Mutating an antibody Fv against a bacterial lipoyl-binding domain

The surface this antibody covered was a stretch of beta strand and the neighbouring loops on a small domain from a bacterial lipoyl-binding domain-containing protein. It mixed exposed methionines and isoleucines with several glutamates, a lysine and a histidine. All the structures and binding effects described here came from computational prediction, and none was measured in a laboratory.

Target: MPEEIKAHITGVVFQITAQPGDAVKAGDPVIVLESMKMEIPVEAPRAGSVREIRVQAGQTVQEGDTVAVLD

Starting Fv: VH: QVQLVQSGAEVKKPGASVKLSCKASGFNFRLSIMSWVRQAPGQGLEWMGEIDLKRGETNYAQKFQGRVTITADTSTSTAYMELSSLRSEDTAVYYCARGSPAVRFRDTGKSMTVLASWGQGTLVTVSS VL: DIQMTQSPSSLSASVGDKVTITCHASQGIDMKVAWYQQKPGKAPKPLIYASFILQSGVPSRFSGGGSGADYTLTISSLQPEDFATYYCQQNYDGTITFGQGTKVEIK

Structure prediction before any mutation:
């Protein structure tokens, strides 16, 4: 079942570290957010394949927004 | 899923050494930080040290410097902690934990590590 | 080593109460603090890092704050499952030091 990976904090997308088709494990970063001088990885919650990335670098996201989908 | 499975309970005499193992699965062990934390009966948590596998570096709490050795075998995804010159006050549950660099602070370039996943603990009893 | 002093050592509270636990570092630690919950017989689990960031999956009744040397963990409305011991942890200088713990008992 696909799983949505959500931002756990409001911030700006600093870097995208995974791409569609990538295999990931639990704890692997998929994006990195920037907030208040901190770089905060948003991590895969489990092993899987990245289906899509729904954000781009420089984009503002709110806590709870979906940033990626994991197959 | 992340799992950390620790070796079984040990009973030791004062002056002996103990070497505990922690087998990891479900994450990229080679890029991780593995920490050891102990807890004496009825007491709080006490960090002993860590091994940063990406950098190949160890860091020990001052209290344990000279008595603790933390190693890892990446081919088996297993971390180890050896504590020498055991005393009765070393009786405790010993946990391994996966450290995650959960945030990097831009102003200093330093990361903060969170102990994200913990093993089940191993009781080591040191008695005469 | 940086010392972390928690207060109180224990407290009793009723379901629905607001609970605040404090942690004082022996020097400024630039928000490099985390909070853990430990239930009897279980390994600790993280709740908060970087002073205020909730770990994924942690209920929103938990919050953290503080800066410099003084930090807090707050439970806005205590639930029966929040009976546990809570620890703060610094990670400022490459080492980790825990506070001595705060036992929260539900009346």
């Amino acid at each position: 079942m696909p799983e949505e990976i959500k931002a756990h904090i409001t911030g700006v997308v600093f870097q995208i570290t995974a791409q569609p088709g990538d295999a990931v494990k639990a704890g692997d970063p998929v994006i990195v957010l920037e907030s208040m001088k901190m770089e905060i990885p948003v991590e895969a919650p489990r092993a899987g394949s990245v289906r899509e990335i729904r954000v781009q670098a420089g984009q503002t996201v709110q806590e709870g927004d979906t940033v990626a989908v994991l197959d | 899923q992340v799992q950390l499975v620790q070796s079984g309970a040990e009973v030791k005499k004062p002056g002996a050494s103990v070497k505990l193992s922690c087998k990891a699965s479900g994450f990229n062990f080679r890029l991780s930080i593995m920490s050891w934390v102990r807890q004496a009966p009825g007491q709080g948590l006490e960090w002993m040290g860590e091994i940063d596998l990406k950098r190949g570096e160890t860091n020990y709490a001052q209290k344990f410097q000279g008595r603790v050795t933390i190693t890892a075998d990446t081919s088996t995804s297993t971390a180890y902690m050896e504590l020498s010159s055991l005393r009765s006050e070393d009786t405790a549950v010993y946990y391994c934990a996966r450290g995650s660099p959960a945030v990097r602070f831009r102003d200093t370039g330093k990361s903060m590590t969170v102990l994200a996943s913990w093993g089940q603990g191993t009781l080591v009893t040191v008695s005469s | 080593d940086i010392q972390m002093t928690q207060s109180p050592s224990s407290l009793s509270a009723s379901v629905g109460d607001k609970v605040t636990i404090t942690c004082h570092a022996s020097q400024g630690i630039d928000m490099k603090v985390a909070w853990y919950q430990q239930k009897p017989g279980k390994a600790p689990k993280p709740l908060i890092y970087a002073s205020f960031i909730l770990q994924s999956g942690v209920p929103s009744r938990f919050s953290g704050g503080g800066s410099g040397a003084d930090y807090t963990l707050t439970i806005s409305s205590l639930q029966p499952e929040d009976f546990a011991t809570y620890y703060c942890q610094q990670n400022y200088d490459g080492t980790i030091t825990f506070g001595q713990g705060t036992k929260v008992e539900i009346k």

Residues are numbered sequentially along each chain, without an antibody numbering scheme. In the starting model, heavy-chain CDR-H3 lay along target residues K37 to E39 and reached out to F14, E34 and E43. The light chain, through CDR-L2 and the framework residue just before it, met target H8, I9, M36, M38 and I40. Each step tested one mutation against the working design, meaning the best one up to that point.

In the light-chain F52N variant, predicted recognition of the target was poorer. The CDR-L2 phenylalanine had rested against target I9, M36 and M38, whereas asparagine only grazed the two methionines, and light-chain I53 lost its contact with I9 as well. A small polar amide was probably a poor substitute for a broad ring on such a greasy patch, and F52 stayed.

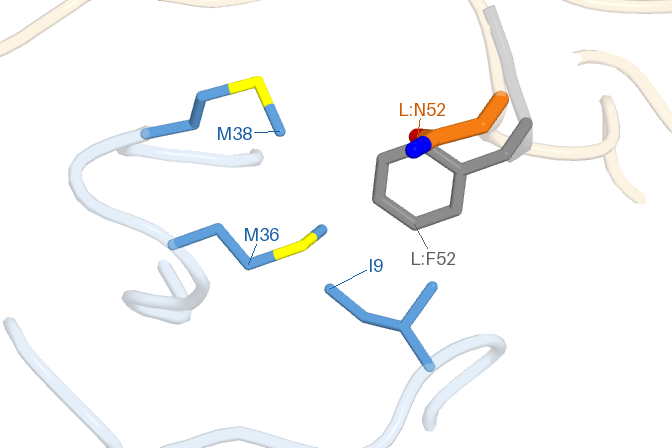
Light-chain F52N beside target I9, M36 and M38, with the old side chain in gray, the new one in orange and target residues in blue. In every panel, a dashed line is a polar contact in that particular model; some don't hold up in repeat predictions, and the text doesn't count them.

Bearing heavy-chain R106H, the binder was predicted to bind the target less strongly. This CDR-H3 arginine had lain against target F14, E34, K37 and E39, forming salt bridges with both glutamates and a backbone hydrogen bond with K37. Histidine kept the backbone bond and hydrogen bonded to E39, but lost both salt bridges and all contact with E34. Its short, rigid ring may have fitted the site less well, and the mutation was dropped.

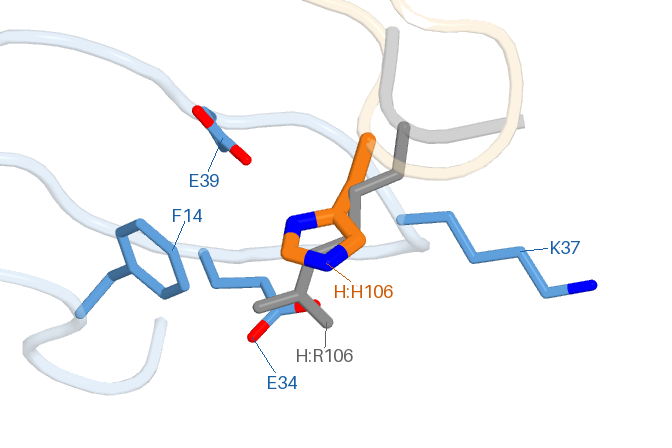
Heavy-chain R106H with target F14, E34, K37 and E39.

Introducing light-chain Y49P greatly decreased the predicted affinity. The tyrosine, a framework residue at the edge of CDR-L2, had hydrogen bonded to target H8. With proline the complex could not be modelled reliably, so there were no new contacts to compare. Proline removes the hydroxyl and restricts the backbone, and either could have mattered. The working design kept Y49.

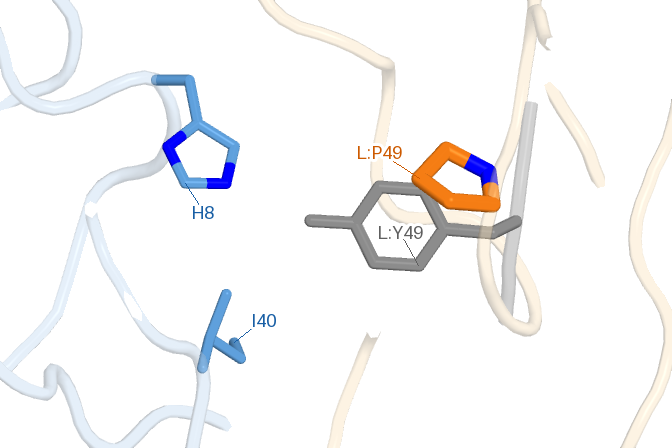
Light-chain Y49P with target H8 and I40.

Under heavy-chain S100H, the modelled interface became weaker. The CDR-H3 serine had hydrogen bonded to target E43, and histidine preserved that bond while adding some packing against the same glutamate. The contacts therefore did not explain the loss. The larger ring may have been awkward to accommodate in this part of the loop, and serine was retained.

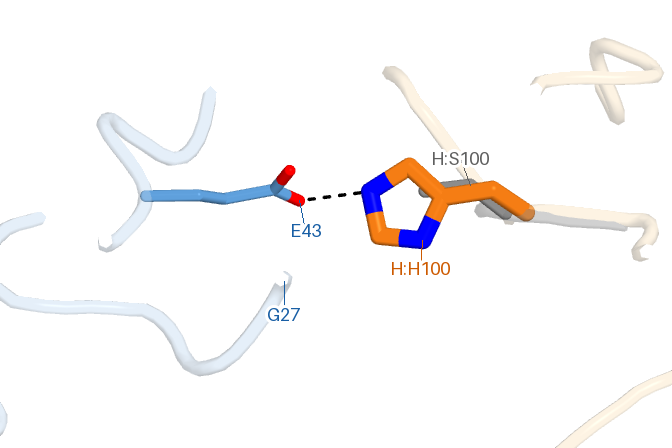
Heavy-chain S100H with target G27 and E43.

In the light-chain I53Y variant, predicted recognition was far poorer. The CDR-L2 isoleucine had nestled against target I9 and I40, a natural match of aliphatic side chains. The tyrosine variant gave no trustworthy binding arrangement. One plausible reading is that a long ring with a polar tip did not fit where a compact hydrophobic group had sat. I53 remained in place.

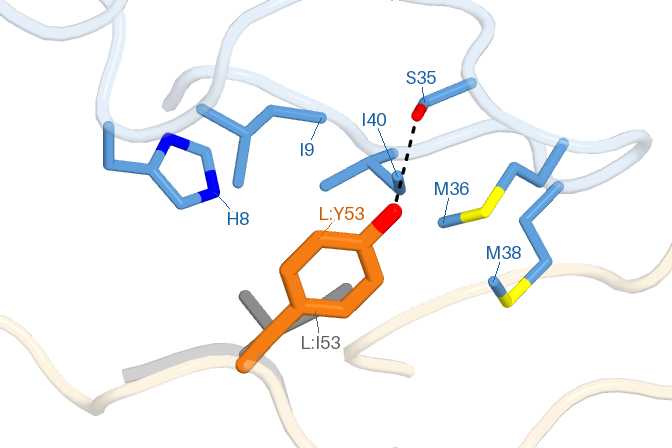
Light-chain I53Y with target H8, I9, S35, M36, M38 and I40.

With heavy-chain R106Q, the binder was predicted to bind more strongly. Glutamine gave up arginine's two salt bridges and its contact with target F14. It still lay against E34, K37 and E39, kept the backbone bond to K37 and made a hydrogen bond to E39. Positive charge was thus dispensable here, despite the two nearby glutamates. Unlike histidine, glutamine stayed in touch with E34, which suggests that a slim, flexible polar side chain suited the site. R106Q entered the working design.

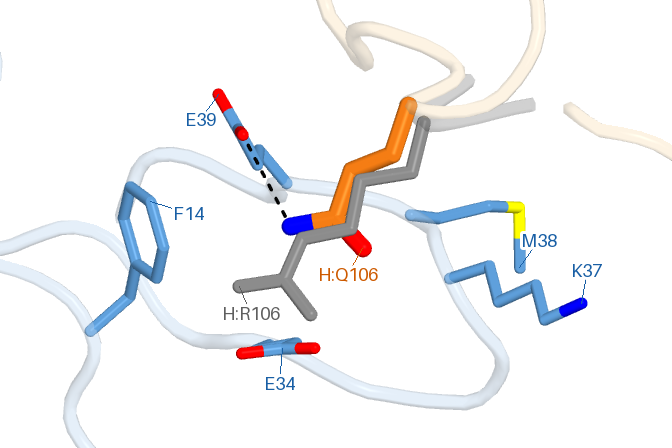
Heavy-chain R106Q with target F14, E34, K37, M38 and E39.

Introducing heavy-chain F105L decreased the computed affinity. Both phenylalanine and leucine touched target M38 from this CDR-H3 position, but contacts shifted elsewhere. Heavy-chain V103 gained one with target I40, while heavy-chain S100 lost its hydrogen bond to E43 and light-chain I53 came away from I9. The smaller side chain may have let the antibody settle differently on the target, and it was not adopted.

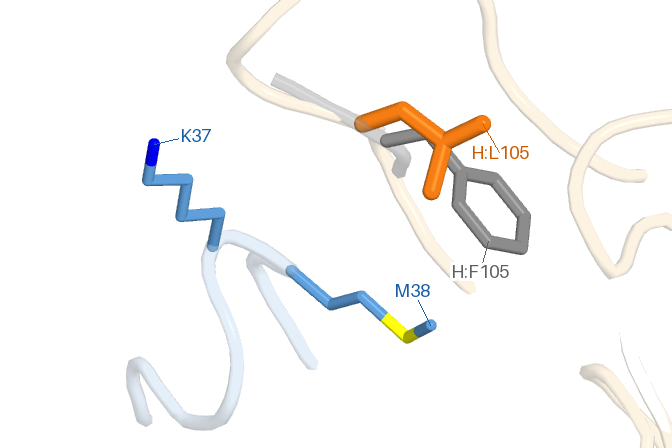
Heavy-chain F105L with target K37 and M38.

Under heavy-chain R104Y, the predicted interface was neither clearly stronger nor weaker. The CDR-H3 arginine had engaged target E39 through a hydrogen bond between backbones, through packing and through a salt bridge. Tyrosine preserved the first two and lost the third. This suggested that the backbone pairing mattered more than the charge. With nothing gained, R104 stayed.

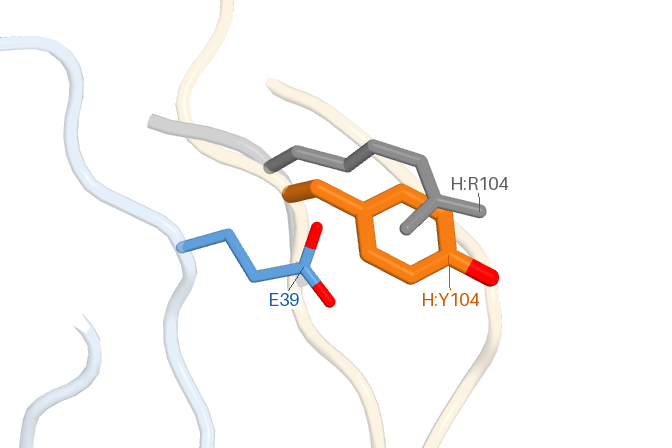
Heavy-chain R104Y with target E39.

In the light-chain L54F variant, recognition was predicted to be poorer. This CDR-L2 position only brushed target H8, whether it held leucine or phenylalanine, so the interface contacts offered no explanation. The bulkier ring might have disturbed the antibody's own loop, though that is a guess. Leucine was kept.

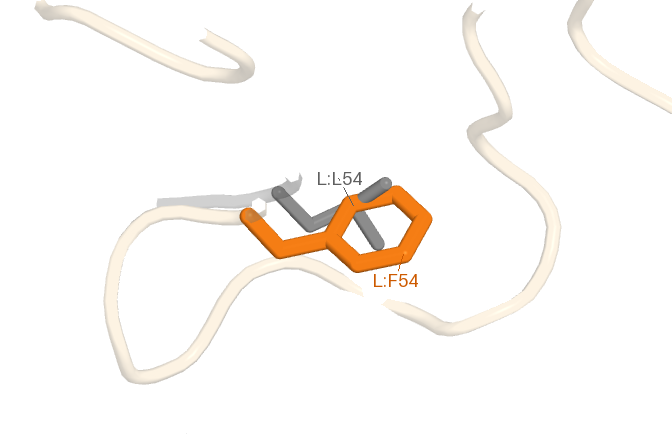
Light-chain L54F, with no target residue close enough to be drawn.

Bearing heavy-chain A102T, the binder was expected to bind the target more strongly. The CDR-H3 alanine had made only glancing contact with target I40 and P41, and threonine was similarly marginal, near E39 and P41. The difference appeared next door, where heavy-chain P101 now pressed against target P41 and E43. Threonine's branched side chain limits backbone freedom, so it may have helped position its neighbour. A102T joined R106Q in the working design.

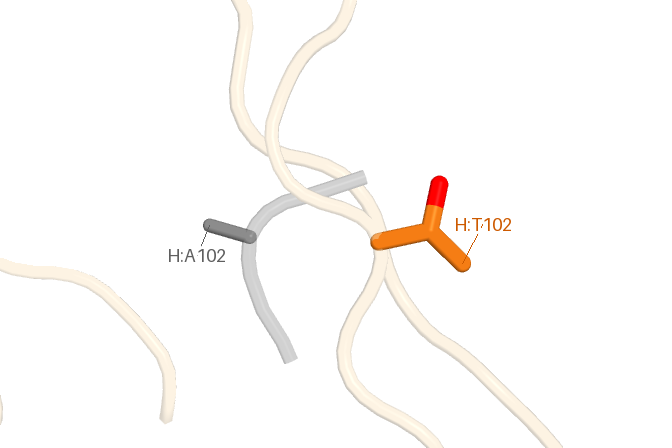
Heavy-chain A102T, with no target residue near enough to be shown.

Introducing heavy-chain S100T sharply decreased the predicted affinity. Although threonine also carries a hydroxyl, it lost serine's hydrogen bond to target E43 and made no consistent contact of its own. Heavy-chain P101 also lost its recently gained contacts with P41 and E43. Since histidine had done worse even with the hydrogen bond intact, a shortage of room seemed the likelier common cause, with threonine's extra methyl group perhaps displacing the loop. S100 was retained.

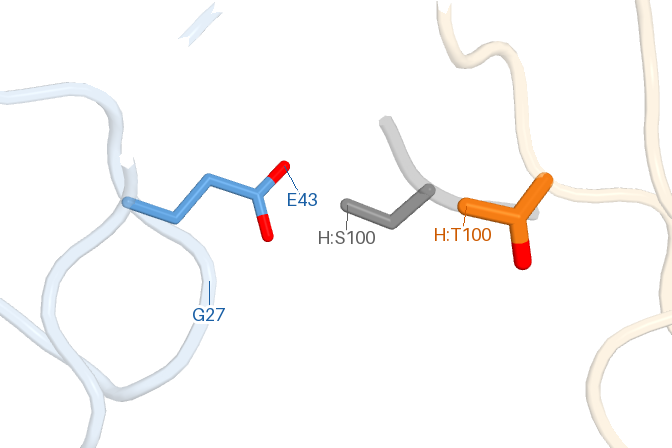
Heavy-chain S100T with target G27 and E43.

Under heavy-chain R104Y, now tested with T102 present, the modelled interface stayed about as strong as before. Tyrosine again kept the backbone bond and packing with target E39 and gave up the salt bridge. Seeing this in two backgrounds supported the idea that the charge added little, or that the ring made up for it. The working design kept arginine.

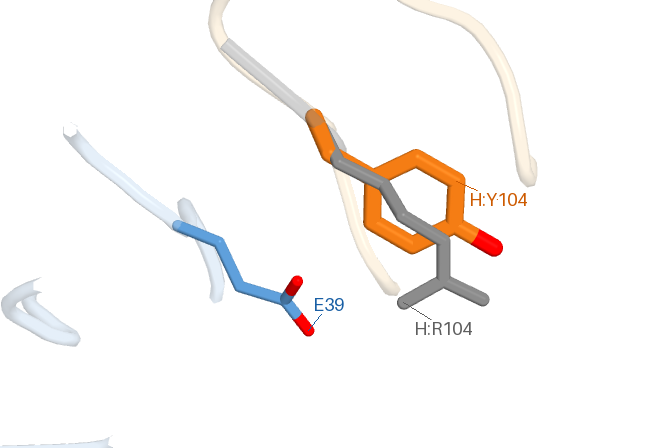
Heavy-chain R104Y in the T102 background, with target E39.

In the heavy-chain F105Y variant, computed recognition of the target was poorer. Tyrosine lay against target M38 as phenylalanine had, but a contact between light-chain M31 and that same methionine disappeared. The added hydroxyl may have upset the hydrophobic cluster that the two chains formed around M38. Together with the leucine result, this pointed to a preference for a plain aromatic ring, and F105 stayed.

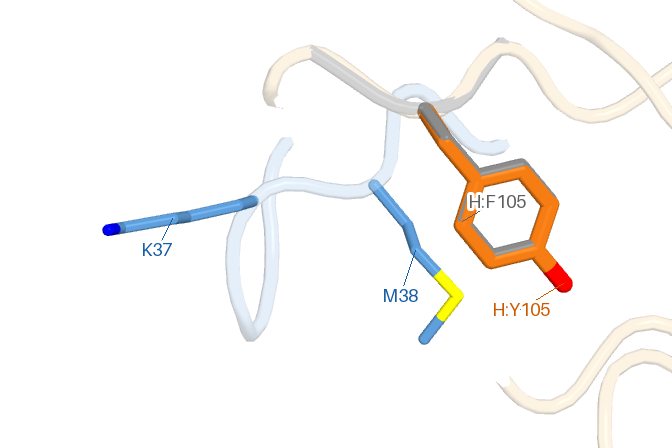
Heavy-chain F105Y with target K37 and M38.

Carrying heavy-chain G26N, the binder was predicted to bind with essentially unchanged strength. The glycine, in CDR-H1, had skimmed target K25 and A26, and asparagine skimmed only A26. This position on the rim apparently contributed little with either residue, and the mutation was not carried forward.

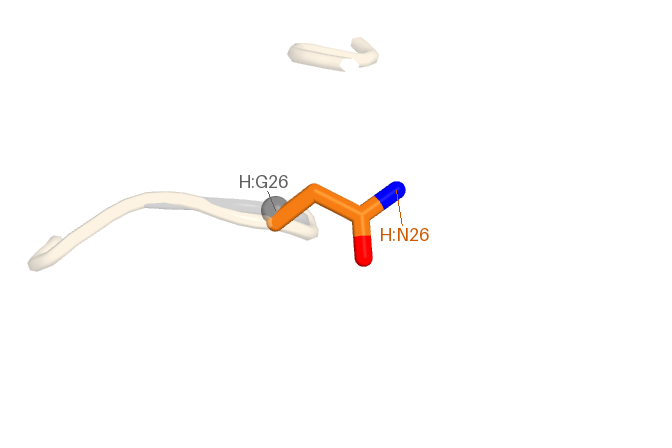
Heavy-chain G26N, with no target residue within drawing range.

Introducing heavy-chain Q106Y greatly decreased the expected affinity. Tyrosine still touched target E34, K37 and E39 and kept the backbone bond to K37. However, glutamine's hydrogen bond to E39 was gone, as was the contact between light-chain M31 and target M38. Both ring-bearing residues tried here had now fared badly, which suggested that the site needed a flexible side chain able to offer E39 a hydrogen bond. Q106 was kept.

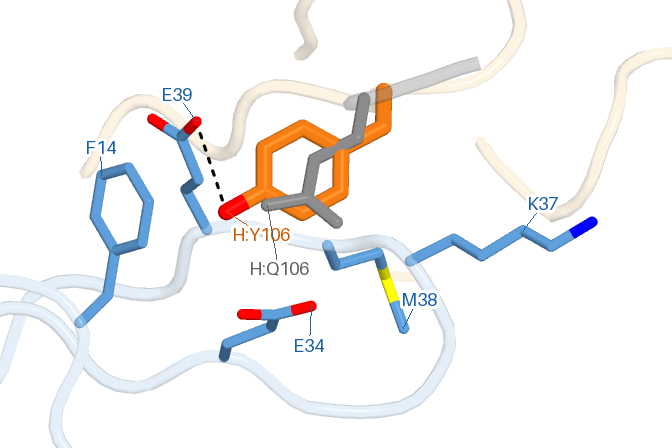
Heavy-chain Q106Y with target F14, E34, K37, M38 and E39.

Under heavy-chain T102P, the predicted interface became stronger. Like threonine, proline had only slight contact with target E39 and P41. Heavy-chain P101 extended its packing to target P29, while heavy-chain S100 lost its hydrogen bond to E43, so that bond was evidently not essential. Two consecutive prolines probably stiffened CDR-H3 in a shape that presented P101 well, in line with the earlier gain from threonine. P102 replaced T102 in the working design.

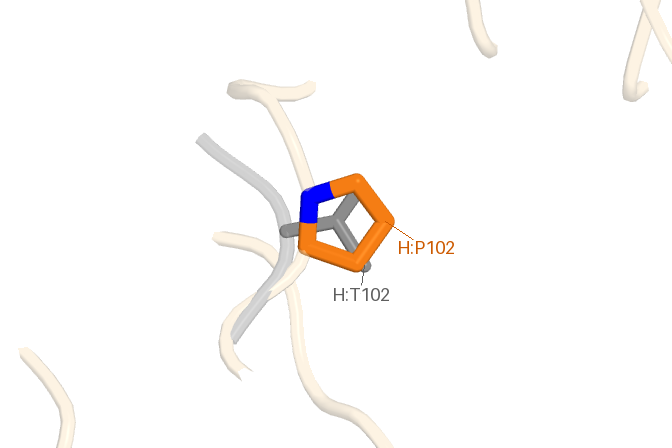
Heavy-chain T102P, with no target residue close enough to appear.

In the heavy-chain R98G variant, predicted recognition was much poorer. The arginine, at the base of CDR-H3, had only grazed target G27, and glycine made no stable contact. So slight a change at the interface did not account for so large a loss. Arginine at this position often supports the loop in antibodies, and glycine may have left it too mobile. R98 was retained.

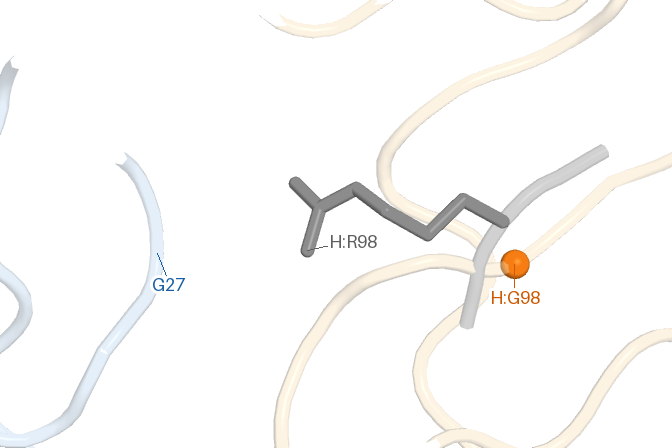
Heavy-chain R98G with target G27.

The best design overall carried heavy-chain A102P/R106Q and an unchanged light chain. It was predicted to bind far better than the starting Fv, and its interface was modelled with confidence.

Final Fv: VH: QVQLVQSGAEVKKPGASVKLSCKASGFNFRLSIMSWVRQAPGQGLEWMGEIDLKRGETNYAQKFQGRVTITADTSTSTAYMELSSLRSEDTAVYYCARGSPPVRFQDTGKSMTVLASWGQGTLVTVSS VL: DIQMTQSPSSLSASVGDKVTITCHASQGIDMKVAWYQQKPGKAPKPLIYASFILQSGVPSRFSGGGSGADYTLTISSLQPEDFATYYCQQNYDGTITFGQGTKVEIK

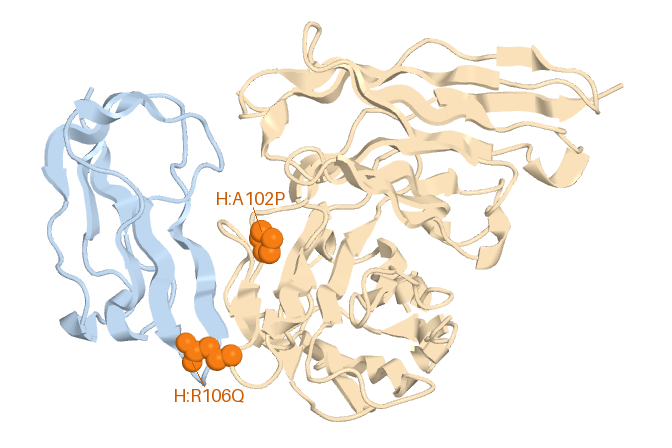
The whole final complex, with the target in pale blue, the binder in pale orange and the side chains that differ from the start as orange spheres.

On this target, the predictions favored a hydrophobic enclosure around M38, supplied by heavy-chain V103 and F105 and light-chain A50 and F52. Phenylalanine was preferred at both aromatic positions, with light-chain F52 also covering target M36. Nearby, they favored a compact aliphatic residue at light-chain 53 against target I40, and keeping light-chain Y49 for target H8.

Along the target's charged stretch, they favored backbone hydrogen bonds from heavy-chain 104 to E39 and from heavy-chain 106 to K37. Position 104 accepted arginine or tyrosine, while 106 did best with neutral, flexible glutamine. Heavy-chain D107 formed a salt bridge with target K37 in the final model, though it was never varied. They also favored proline at heavy-chain 102, which appeared to help P101 sit against target P29, P41 and E43.

The changes the predictions argued against were rings at heavy-chain 106, larger residues in place of heavy-chain S100, glycine at heavy-chain 98, proline at light-chain 49, a small polar residue at light-chain 52, and aromatic bulk at light-chain 53 or 54.